# Mutating an antibody Fv against the UPF0102 protein DEQ75_02000

The target is DEQ75_02000, a UPF0102 protein from Pseudomonadota, or possibly one domain of it. The site spans several strands and their connecting loops, the end of a helix, and the methionine-bearing loop that follows it.

Target sequence: MTKSRKKAEWNGRMAEHLVALFYRIRGYRLLHRRYRCHGGEIDLIMTRRSTFAFIEVKWRARADTPLDAVLPGPRQRRRIRAAASHFLAGIGMMEPVCRFDIVILSGWLNWLIYADTD

Starting Fv: VH: QVHLVQSGSELKKPGASVKVSCKASGYTITYGAIKWVRQAPGQGLEWMGWIFEAIEGTAYAQGFTGRFVFSLDTSVDTAFLEISSLKTEDTGIYYCATIPIDPDSDSDEDLEEREVWGRGTLVTVSS VL: QSVLTQPPSASGTPGQSVNISCSGSSSNIGAGDVYWYQQLPGTAPKLLIYRNNNRPSGVPDRFSGSKSDTSASLAISGLRSEDEADYYCATRDKSLKAWLFGGGTKLTVL

Computed backbone of the complex, before any changes:
């Protein structure tokens, strides 16, 4: 039981590192990892040329797990938006260009990227 | 533990230039907007603008879009404010301020709680 | 002349309460969060209140902030002589795309 949970937690942290590296190769800079505030949280906050990418990283342990079981629901999407607003206010940004990305890894080589979700 | 150390007072004549420095210690200057604020003698605070290396962004408030230039040297974690063609009305204290971001922080602390100010640089422009 | 209007001065005696107002518009206080700064004589400004009503660690709970519509207020209860300072409201303005400071309020205690 704890062995299975520890593996899942390790895979999640490694997935975040790999996704951050992927965005860095594409010219993004990491601003914050695992940003939390009173009303929400975001896995990765990255930026390129005044564009802010608020990135949620999901690990899908089994390739046959339905995508709707790993995609953020309405509550988590609200929490992601709340955390993004808190972060932008905290750094004093006005009218930034924002995008909300979801990256799903099914194994280390199988990536699904939902870029610029509403 | 995070500090902004500003350069010393400057006495200049009209028409000269001045370059005020703001050195960050305790964090990497890339990760935080450096805001510049002017305070003329006996007057209030006046926001001049900001420079933020991580987003490659700079903004100047109205009235500061000409003779005022913000720059950074990230190799020494230092921000600069350069004022050219100095006028007597440029006399005042110039503050730098920031909210440092630590990308790897696990802290639940609100970012605003990290705000730091330099102690200010007095620039006197007098004939 | 300031877009954010504050009374130029305020006063009170030790132990009393004082409110310092900040009047703005729909493009600044009405659209965003209000910050308050304390500036003791000869020192840099210090953040006192952020995002309308939050106190940084180390700021006493006798300082409180509020906002309604296009106005904000800083309340200081239990006045002490060390509260004698200049107080500035600050906010972002969406129209001007700028940070704004109020004109400042000089608080005199006794």
């Amino acid at each position: 039981m704890t062995k299975s949970r520890k593996k899942a937690e390790w895979n999640g942290r490694m997935a975040e590192h790999l996704v951050a590296l992927f965005y860095r190769i594409r010219g993004y800079r990491l601003l914050h990892r695992r940003y939390r505030c009173h009303g929400g949280e975001i896995d990765l906050i990255m930026t390129r040329r005044s564009t802010f990418a608020f990135i949620e990283v999901k690990w899908r342990a089994r390739a046959d797990t339905p995508l709707d079981a790993v995609l953020p629901g309405p509550r988590q999407r609200r929490r992601i938006r709340a955390a993004a607003s808190h972060f932008l206010a905290g750094i004093g940004m006005m009218e930034p260009v924002c995008r909300f990305d979801i990256v799903i890894l099914s194994g280390w080589l199988n990536w699904l990227i939902y870029a610029d979700t509403d | 533990q995070v500090h902004l150390v500003q350069s010393g007072s400057e006495l200049k004549k009209p028409g000269a230039s001045v370059k005020v420095s703001c050195k960050a210690s305790g964090y990497t200057i890339t990760y935080g907007a450096i805001k510049w604020v002017r305070q003329a003698p006996g007057q209030g605070l006046e926001w001049m603008g900001w420079i933020f290396e991580a987003i490659e962004g700079t903004a100047y408030a109205q009235g500061f879009t000409g003779r005022f230039v913000f720059s950074l040297d990230t190799s020494v974690d230092t921000a600069f404010l350069e004022i050219s063609s100095l006028k007597t009305e440029d006399t005042g204290i110039y503050y730098c301020a920031t909210i440092p971001i630590d990308p790897d922080s696990d802290s639940d602390e609100d970012l605003e709680e990290r705000e730091v100010w330099g102690r200010g640089t007095l620039v006197t422009v007098s004939s | 002349q300031s877009v954010l209007t504050q009374p130029p001065s305020a006063s009170g005696t030790p132990g009393q309460s004082v409110n310092i107002s900040c009047s703005g518009s729909s493009s600044n206080i009405g659209a965003g969060d209000v910050y308050w700064y304390q500036q003791l004589p000869g020192t840099a400004p210090k953040l006192l209140i952020y995002r309308n009503n939050n106190r940084p660690s180390g700021v006493p709970d006798r300082f409180s902030g509020s906002k309604s519509d296009t106005s904000a207020s800083l309340a200081i209860s239990g006045l002490r002589s060390e509260d004698e300072a200049d107080y500035y409201c600050a906010t972002r303005d969406k129209s001007l795309k700028a940070w704004l400071f109020g004109g400042g309020t000089k608080l005199t205690v006794l």

Numbering runs sequentially along each chain, with no antibody scheme applied. Binder residues carry VH or VL, and unprefixed residues belong to the target. Every structure and binding outcome here comes from prediction, and none has been measured.

The target's strands present Arg29, Leu31, Arg33, Thr47 and Phe52, the helix contributes His86, Phe87, Gly90 and Ile91, and the loop runs from Gly92 through Met93 and Met94 to Glu95. In the starting model, the VH loops cover the strands, the helix end and Met93, while VL reaches His86, Met94 and Glu95. Each variant is made from, and compared with, the best design so far, which we call the reference.

## VH A54W/D104W/E112T

VH A54W/D104W/E112T yields a binder predicted to grip the target far less firmly than the starting Fv. Beforehand, VH Ala54 just grazes Arg29, Leu31 and Thr47, VH Asp104 forms a salt bridge with Arg33, and VH Glu112 rests on Gly90. The variant cannot be placed reliably on the target. Crowding by tryptophan and removal of the salt bridge are both plausible causes, but we cannot separate the three mutations.

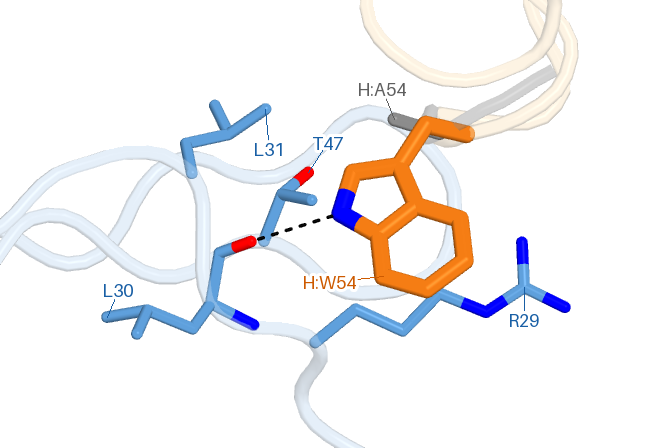
VH A54W near target Arg29, Leu30, Leu31 and Thr47, with the old side chain gray, the new one orange and target residues blue. Only one of the repeated predictions is pictured each time, with dashes for its possible hydrogen bonds; the text counts only contacts that most of the models share.

## VH S105D

With VH S105D, predicted binding stays about where it was. Serine and aspartate alike only brush His32 and Arg33 from this CDR-H3 position. The added negative charge finds no salt bridge despite the nearby arginine, and the starting Fv remains the reference.

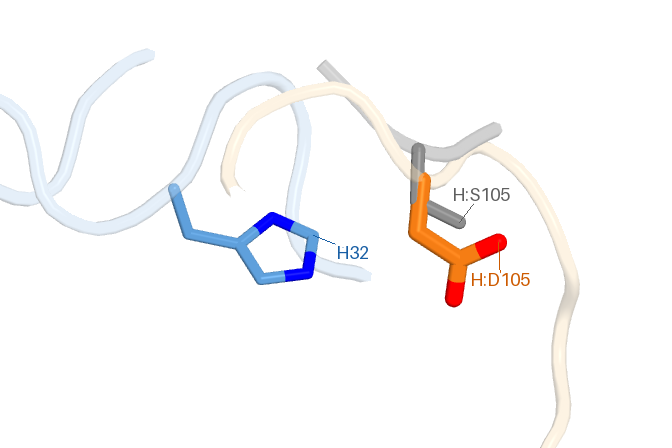
VH S105D beside target His32.

## VH I99V

The VH I99V variant's engagement with the target is predicted to strengthen, making it the new reference. This CDR-H3 residue loses one methyl group and stays β-branched and hydrophobic. Both side chains make only glancing contact with Gly90, so the contacts do not explain the gain.

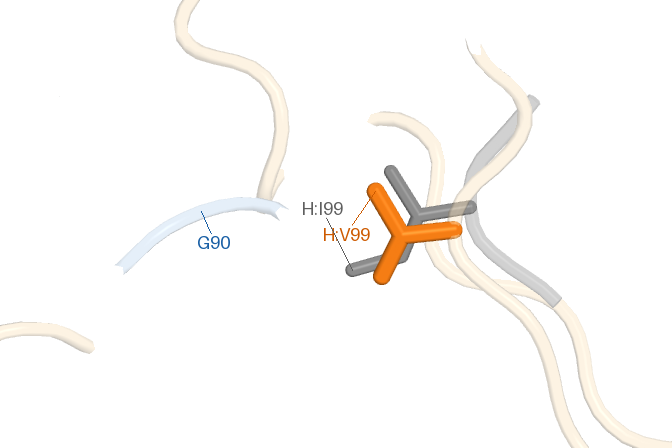
VH I99V beside target Gly90.

## VH D108G

VH D108G gives a binder expected to hold the target about as firmly as the reference. VH Asp108 in CDR-H3 forms a salt bridge with Arg36, whereas glycine makes no lasting contact. Ion pairs often repay little more than the cost of shedding their water, which may be the case here. The aspartate stays.

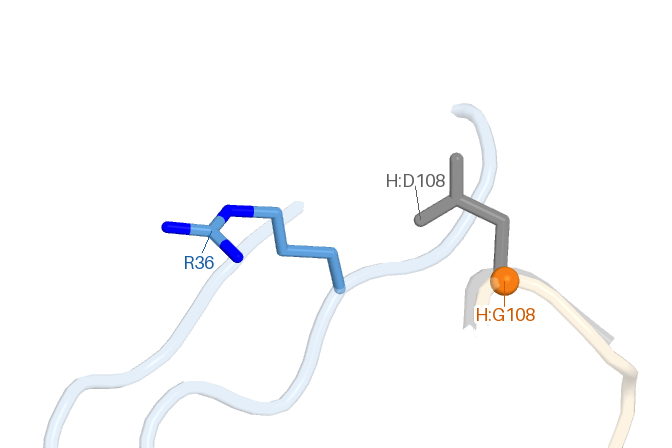
VH D108G with target Arg36.

## VL W99F

When it comes to VL W99F, modelled binding is essentially unchanged. VL Trp99 in CDR-L3 lies against Gly92 and Met94 and hydrogen-bonds to the Gly92 backbone. Phenylalanine lacks the indole NH and keeps only the Met94 contact, suggesting that the interactions with Gly92 add little. The reference retains tryptophan.

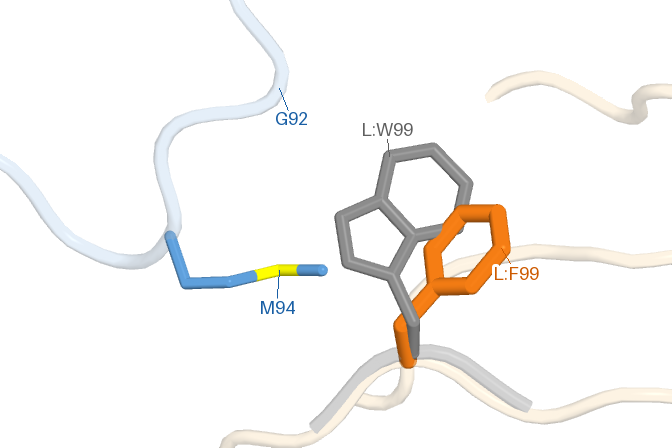
VL W99F with target Gly92 and Met94.

## VH Y31E/A33L/W50Y

Engagement is expected to intensify with VH Y31E/A33L/W50Y, and all three mutations are carried forward. In CDR-H1, VH Tyr31 leans on Leu31, while the glutamate replacing it merely skims Arg29. VH Ala33 hardly reaches Ile91 and Met93, but leucine is long enough to settle against Met93. In CDR-H2, VH Tyr50 keeps the tryptophan's contact with Met93 and adds Met94.

The neighbours adjust too: VH Thr30 gains hydrogen bonds to Arg29, VH Phe52 meets Leu31, and VH Glu53 loses its backbone hydrogen bond to Arg29. Better coverage of the two flexible, nonpolar methionines is an attractive explanation, although no single mutation can take the credit.

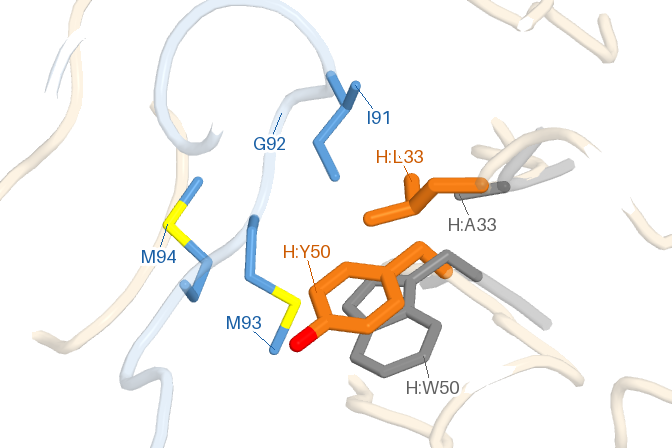
VH W50Y and A33L with target Ile91, Gly92, Met93 and Met94.

## VH I55V

VH I55V produces a binder predicted to grip more firmly, and it becomes the reference. Valine sits against the same residues as isoleucine: Thr47, Ser50, Phe52 and Met93. The new contacts appear elsewhere, as VH Tyr50 hydrogen-bonds to the Met94 backbone, VH Glu56 rests on Arg49, and VL Arg51 hydrogen-bonds to the His86 backbone. Trimming a methyl group may let CDR-H2 seat more comfortably and bring other parts of the Fv into range.

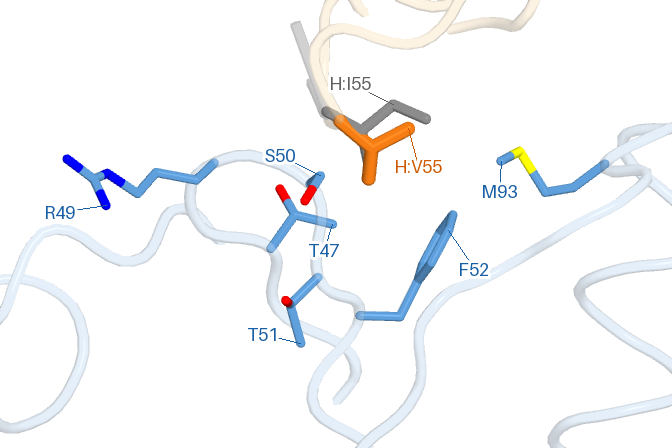
VH I55V among target Thr47, Arg49, Ser50, Phe52 and Met93.

## VH I101H

For VH I101H, computed binding gets worse. VH Ile101 in CDR-H3 lies against Phe87 and Ile91, a hydrophobic face of the helix. Histidine keeps Phe87, touches Leu31 and His32, and hydrogen-bonds to the Leu31 backbone, but gives up Ile91. VH Leu33 also loses Gly92, and VL Arg51 its bond to the His86 backbone. The new hydrogen bond apparently cannot compensate for the lost nonpolar fit, so isoleucine stays.

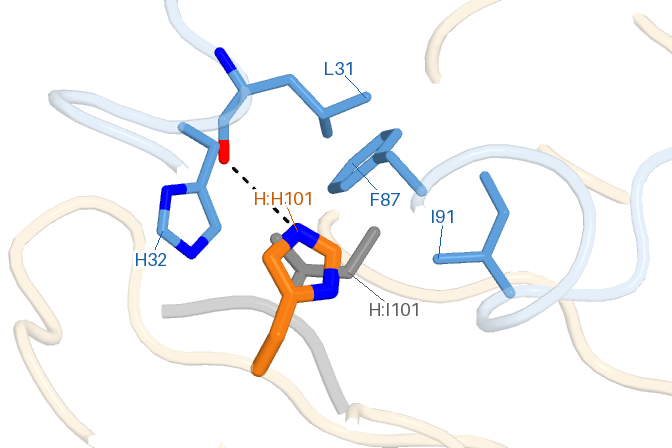
VH I101H with target Leu31, His32, Phe87 and Ile91.

## VH E53Y

The VH E53Y variant's engagement is predicted to fade. In the current reference, VH Glu53 forms a salt bridge with Arg29. Tyrosine lies against that arginine but offers no countercharge. Although VH Phe52 gains contact with Met93, the charge pairing seems to be worth more, and we keep the glutamate.

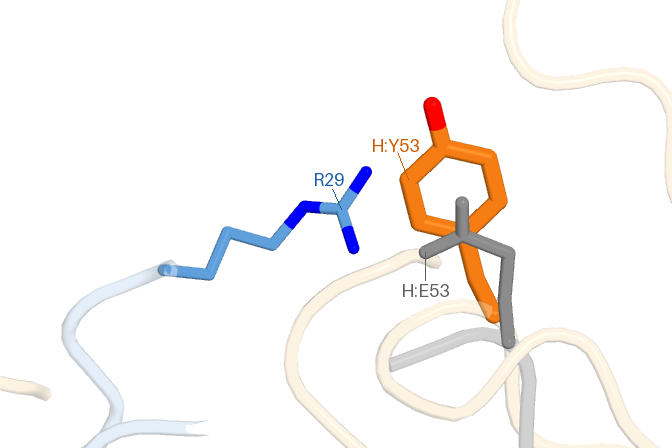
VH E53Y beside target Arg29.

## VH V99Y

VH V99Y yields a binder modelled to hold the target far less firmly than the reference. VH Val99 only grazes Gly90 and Ile91, whereas tyrosine presses against Ile91 and hydrogen-bonds to its backbone. VH Leu33 and VH Leu111 also gain Ile91, and VH Phe52 gains Met93. In exchange, VH Leu33 loses Gly92, VH Ala54 its backbone hydrogen bond to Thr47, and VH Val55 its contact with Ser50.

The ring may act as a wedge, shifting CDR-H2 out of its best position. Valine, which stays, is favored over both isoleucine and tyrosine, consistent with limited room here.

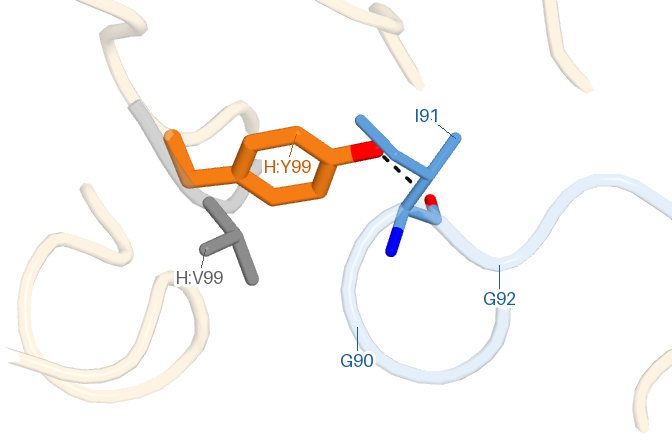
VH V99Y with target Gly90, Ile91 and Gly92.

## VH T30S/A54L/V55I

With VH T30S/A54L/V55I, predicted binding gets much worse, and the reference stands. VH Thr30 hydrogen-bonds to Arg29, while serine makes no persistent contact. VH Leu54 touches Arg29, Leu31 and Thr47 but lacks the backbone hydrogen bond that alanine makes to Thr47, and VH Ile55 drops Ser50. Also gone are the bond from VH Tyr50 to Met94, the contact of VH Phe52 with Leu31, and the VH Glu53 salt bridge.

Added bulk in CDR-H2 plausibly disturbs the whole loop. Isoleucine at VH 55 is already disfavored on its own, but the shares of the other two mutations are unknown.

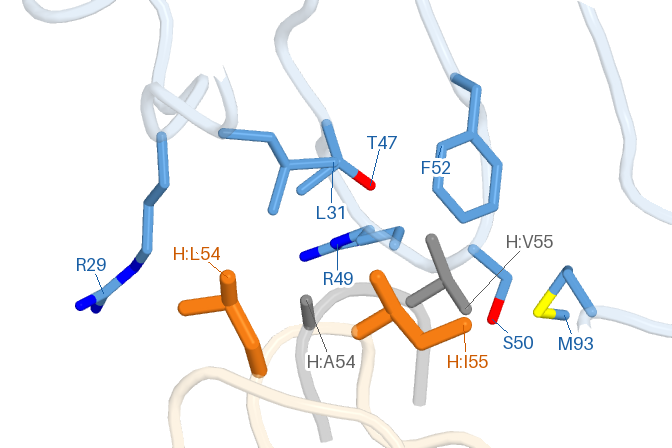
VH V55I and A54L with target Arg29, Leu31, Thr47, Ser50, Phe52 and Met93.

## VH P103G/D104T with VL K97M

Engagement is expected to weaken when VH P103G/D104T is combined with VL K97M, so none is kept. VH Gly103 preserves the main-chain hydrogen bond with Arg33 but loses the proline ring's contact with Leu30 and Leu31, and probably loosens the loop. VH Thr104 has no stable contact to replace the aspartate's salt bridge with Arg33. VL Met97 still lies along Glu95, without the lysine's salt bridge. Any of these losses could contribute.

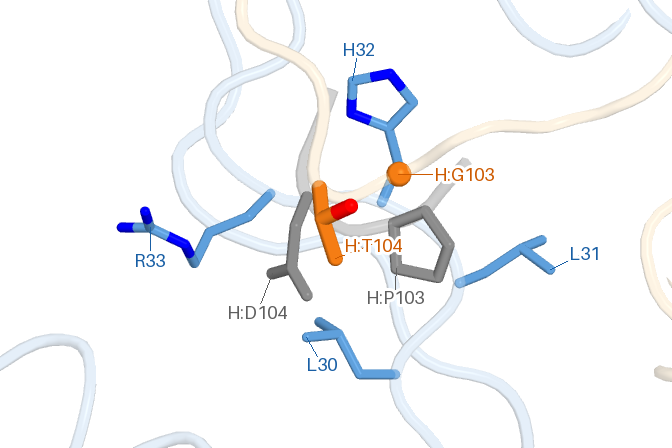
VH P103G/D104T with target Leu30, Leu31, His32 and Arg33.

## VH L33D

VH L33D gives a binder predicted to grip far less firmly, and leucine stays. VH Leu33 covers Gly92 and Met93, while the aspartate variant has no dependable placement from which to read contacts. The two side chains are similar in shape, so the likely problem is burying a carboxylate against a surface with no positive charge to balance it.

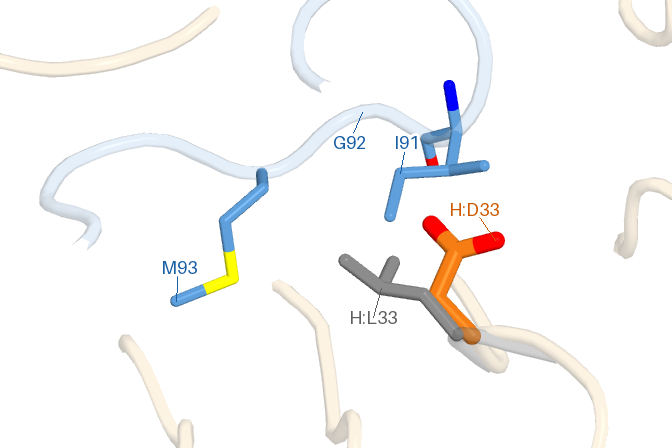
VH L33D, laid onto the reference pose, with target Ile91, Gly92 and Met93.

## VH T30S/F52I/I101N

As for VH T30S/F52I/I101N, computed binding falls sharply, and the variant is set aside. Serine at VH 30 again lacks the hydrogen bonds to Arg29. VH Phe52 spans the target's Leu31, Phe52 and Ile91, but isoleucine holds none of them. VH Asn101 trades contact with Phe87 and Ile91 for a hydrogen bond to the Leu31 backbone.

VL Trp99 regains its interactions with Gly92, while VH Leu33 loses that residue and the hydrogen bonds from VH Tyr50 to Met94 and VH Ala54 to Thr47 disappear. Erosion of the hydrophobic centre is a reasonable reading, though the effects cannot be apportioned.

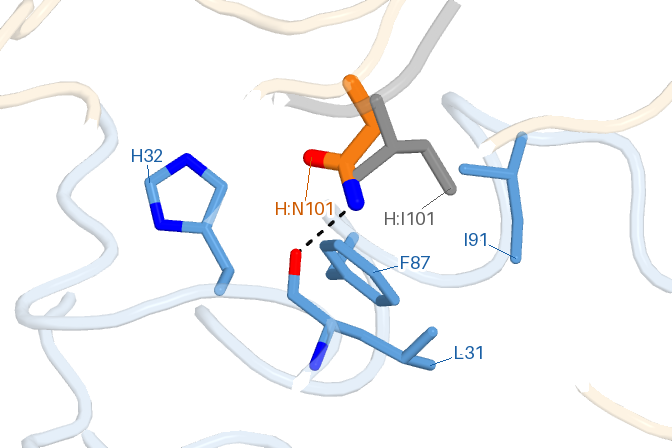
VH I101N with target Leu31, His32, Phe87 and Ile91.

## VH D108G in the current reference

The VH D108G variant's predicted engagement remains steady in this background too, and the mutation is not adopted. Here VH Asp108 has no persistent contact to lose, and glycine only skims Tyr35 and Arg36. VH Phe52 loses Leu31 at no evident cost. Both comparisons suggest that this aspartate contributes little.

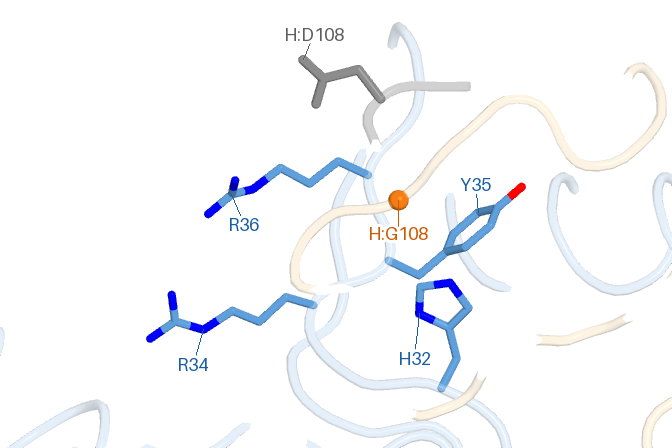
VH D108G, with the reference laid onto the variant's pose, near target His32, Arg34, Tyr35 and Arg36.

## VL W99E

VL W99E yields a binder expected to grip about as firmly as the reference, which is retained. VL Trp99 rests on Met94, and glutamate scarcely reaches it. Meanwhile VL Arg92 gains a hydrogen bond to the Ala89 backbone and contact with Gly92, which may offset the loss. Together with the phenylalanine variant, this points to a tolerant position.

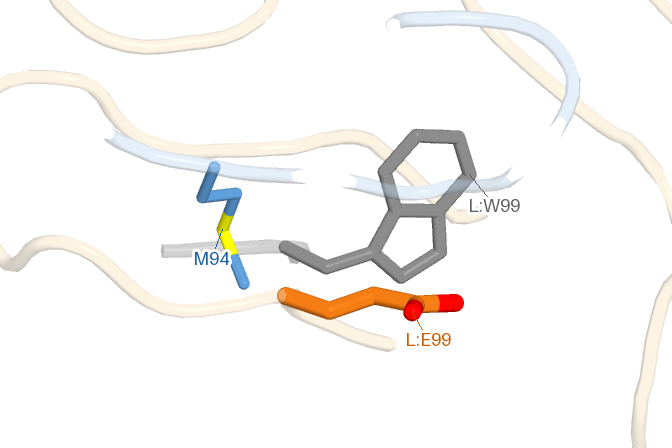
VL W99E beside target Met94.

## The resulting Fv

The best design overall carries VH Y31E/A33L/W50Y/I55V/I99V, with VL unchanged. It is predicted to bind far better than the starting Fv, and its interface is modelled with confidence.

Final Fv: VH: QVHLVQSGSELKKPGASVKVSCKASGYTITEGLIKWVRQAPGQGLEWMGYIFEAVEGTAYAQGFTGRFVFSLDTSVDTAFLEISSLKTEDTGIYYCATVPIDPDSDSDEDLEEREVWGRGTLVTVSS VL: QSVLTQPPSASGTPGQSVNISCSGSSSNIGAGDVYWYQQLPGTAPKLLIYRNNNRPSGVPDRFSGSKSDTSASLAISGLRSEDEADYYCATRDKSLKAWLFGGGTKLTVL

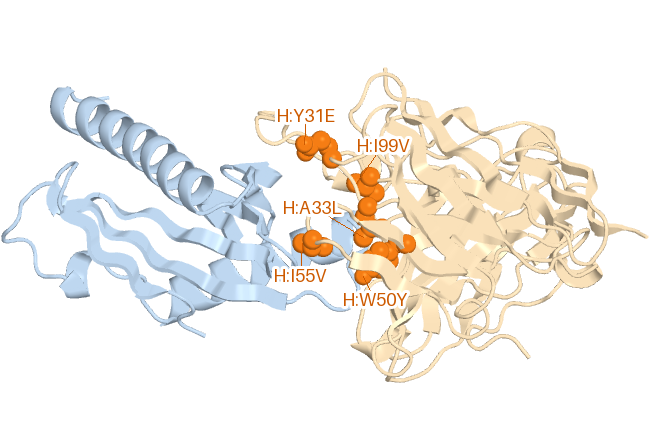
The final complex, with the target pale blue, the binder pale orange and side chains that differ from the start as orange spheres.

## What this target wants from a binder

The predictions favor a well-fitted hydrophobic cover over Leu31, Phe87, Ile91, Met93 and Met94. Leucine at VH 33, tyrosine at VH 50, phenylalanine at VH 52 and isoleucine at VH 101 provide it, with single mutations supporting nonpolar side chains at VH 33 and VH 101. Beside these, compact residues are favored: valine at VH 55 and VH 99, and probably alanine at VH 54.

Around that centre, the models favor glutamate at VH 53 opposite Arg29. VH Thr30 on the same arginine, VH Pro103 on Leu30 and Leu31, VH Asp104 opposite Arg33 and VL Lys97 opposite Glu95 also look worth keeping, although they are changed only in combinations. VH 105, VH 108 and VL 99 tolerate the replacements tried.

The predictions argue against charged or polar groups at VH 33 and VH 101, loss of the negative charge at VH 53, and extra bulk at VH 99 or the tip of CDR-H2. At this site, a new contact is a poor bargain when it costs the surrounding fit.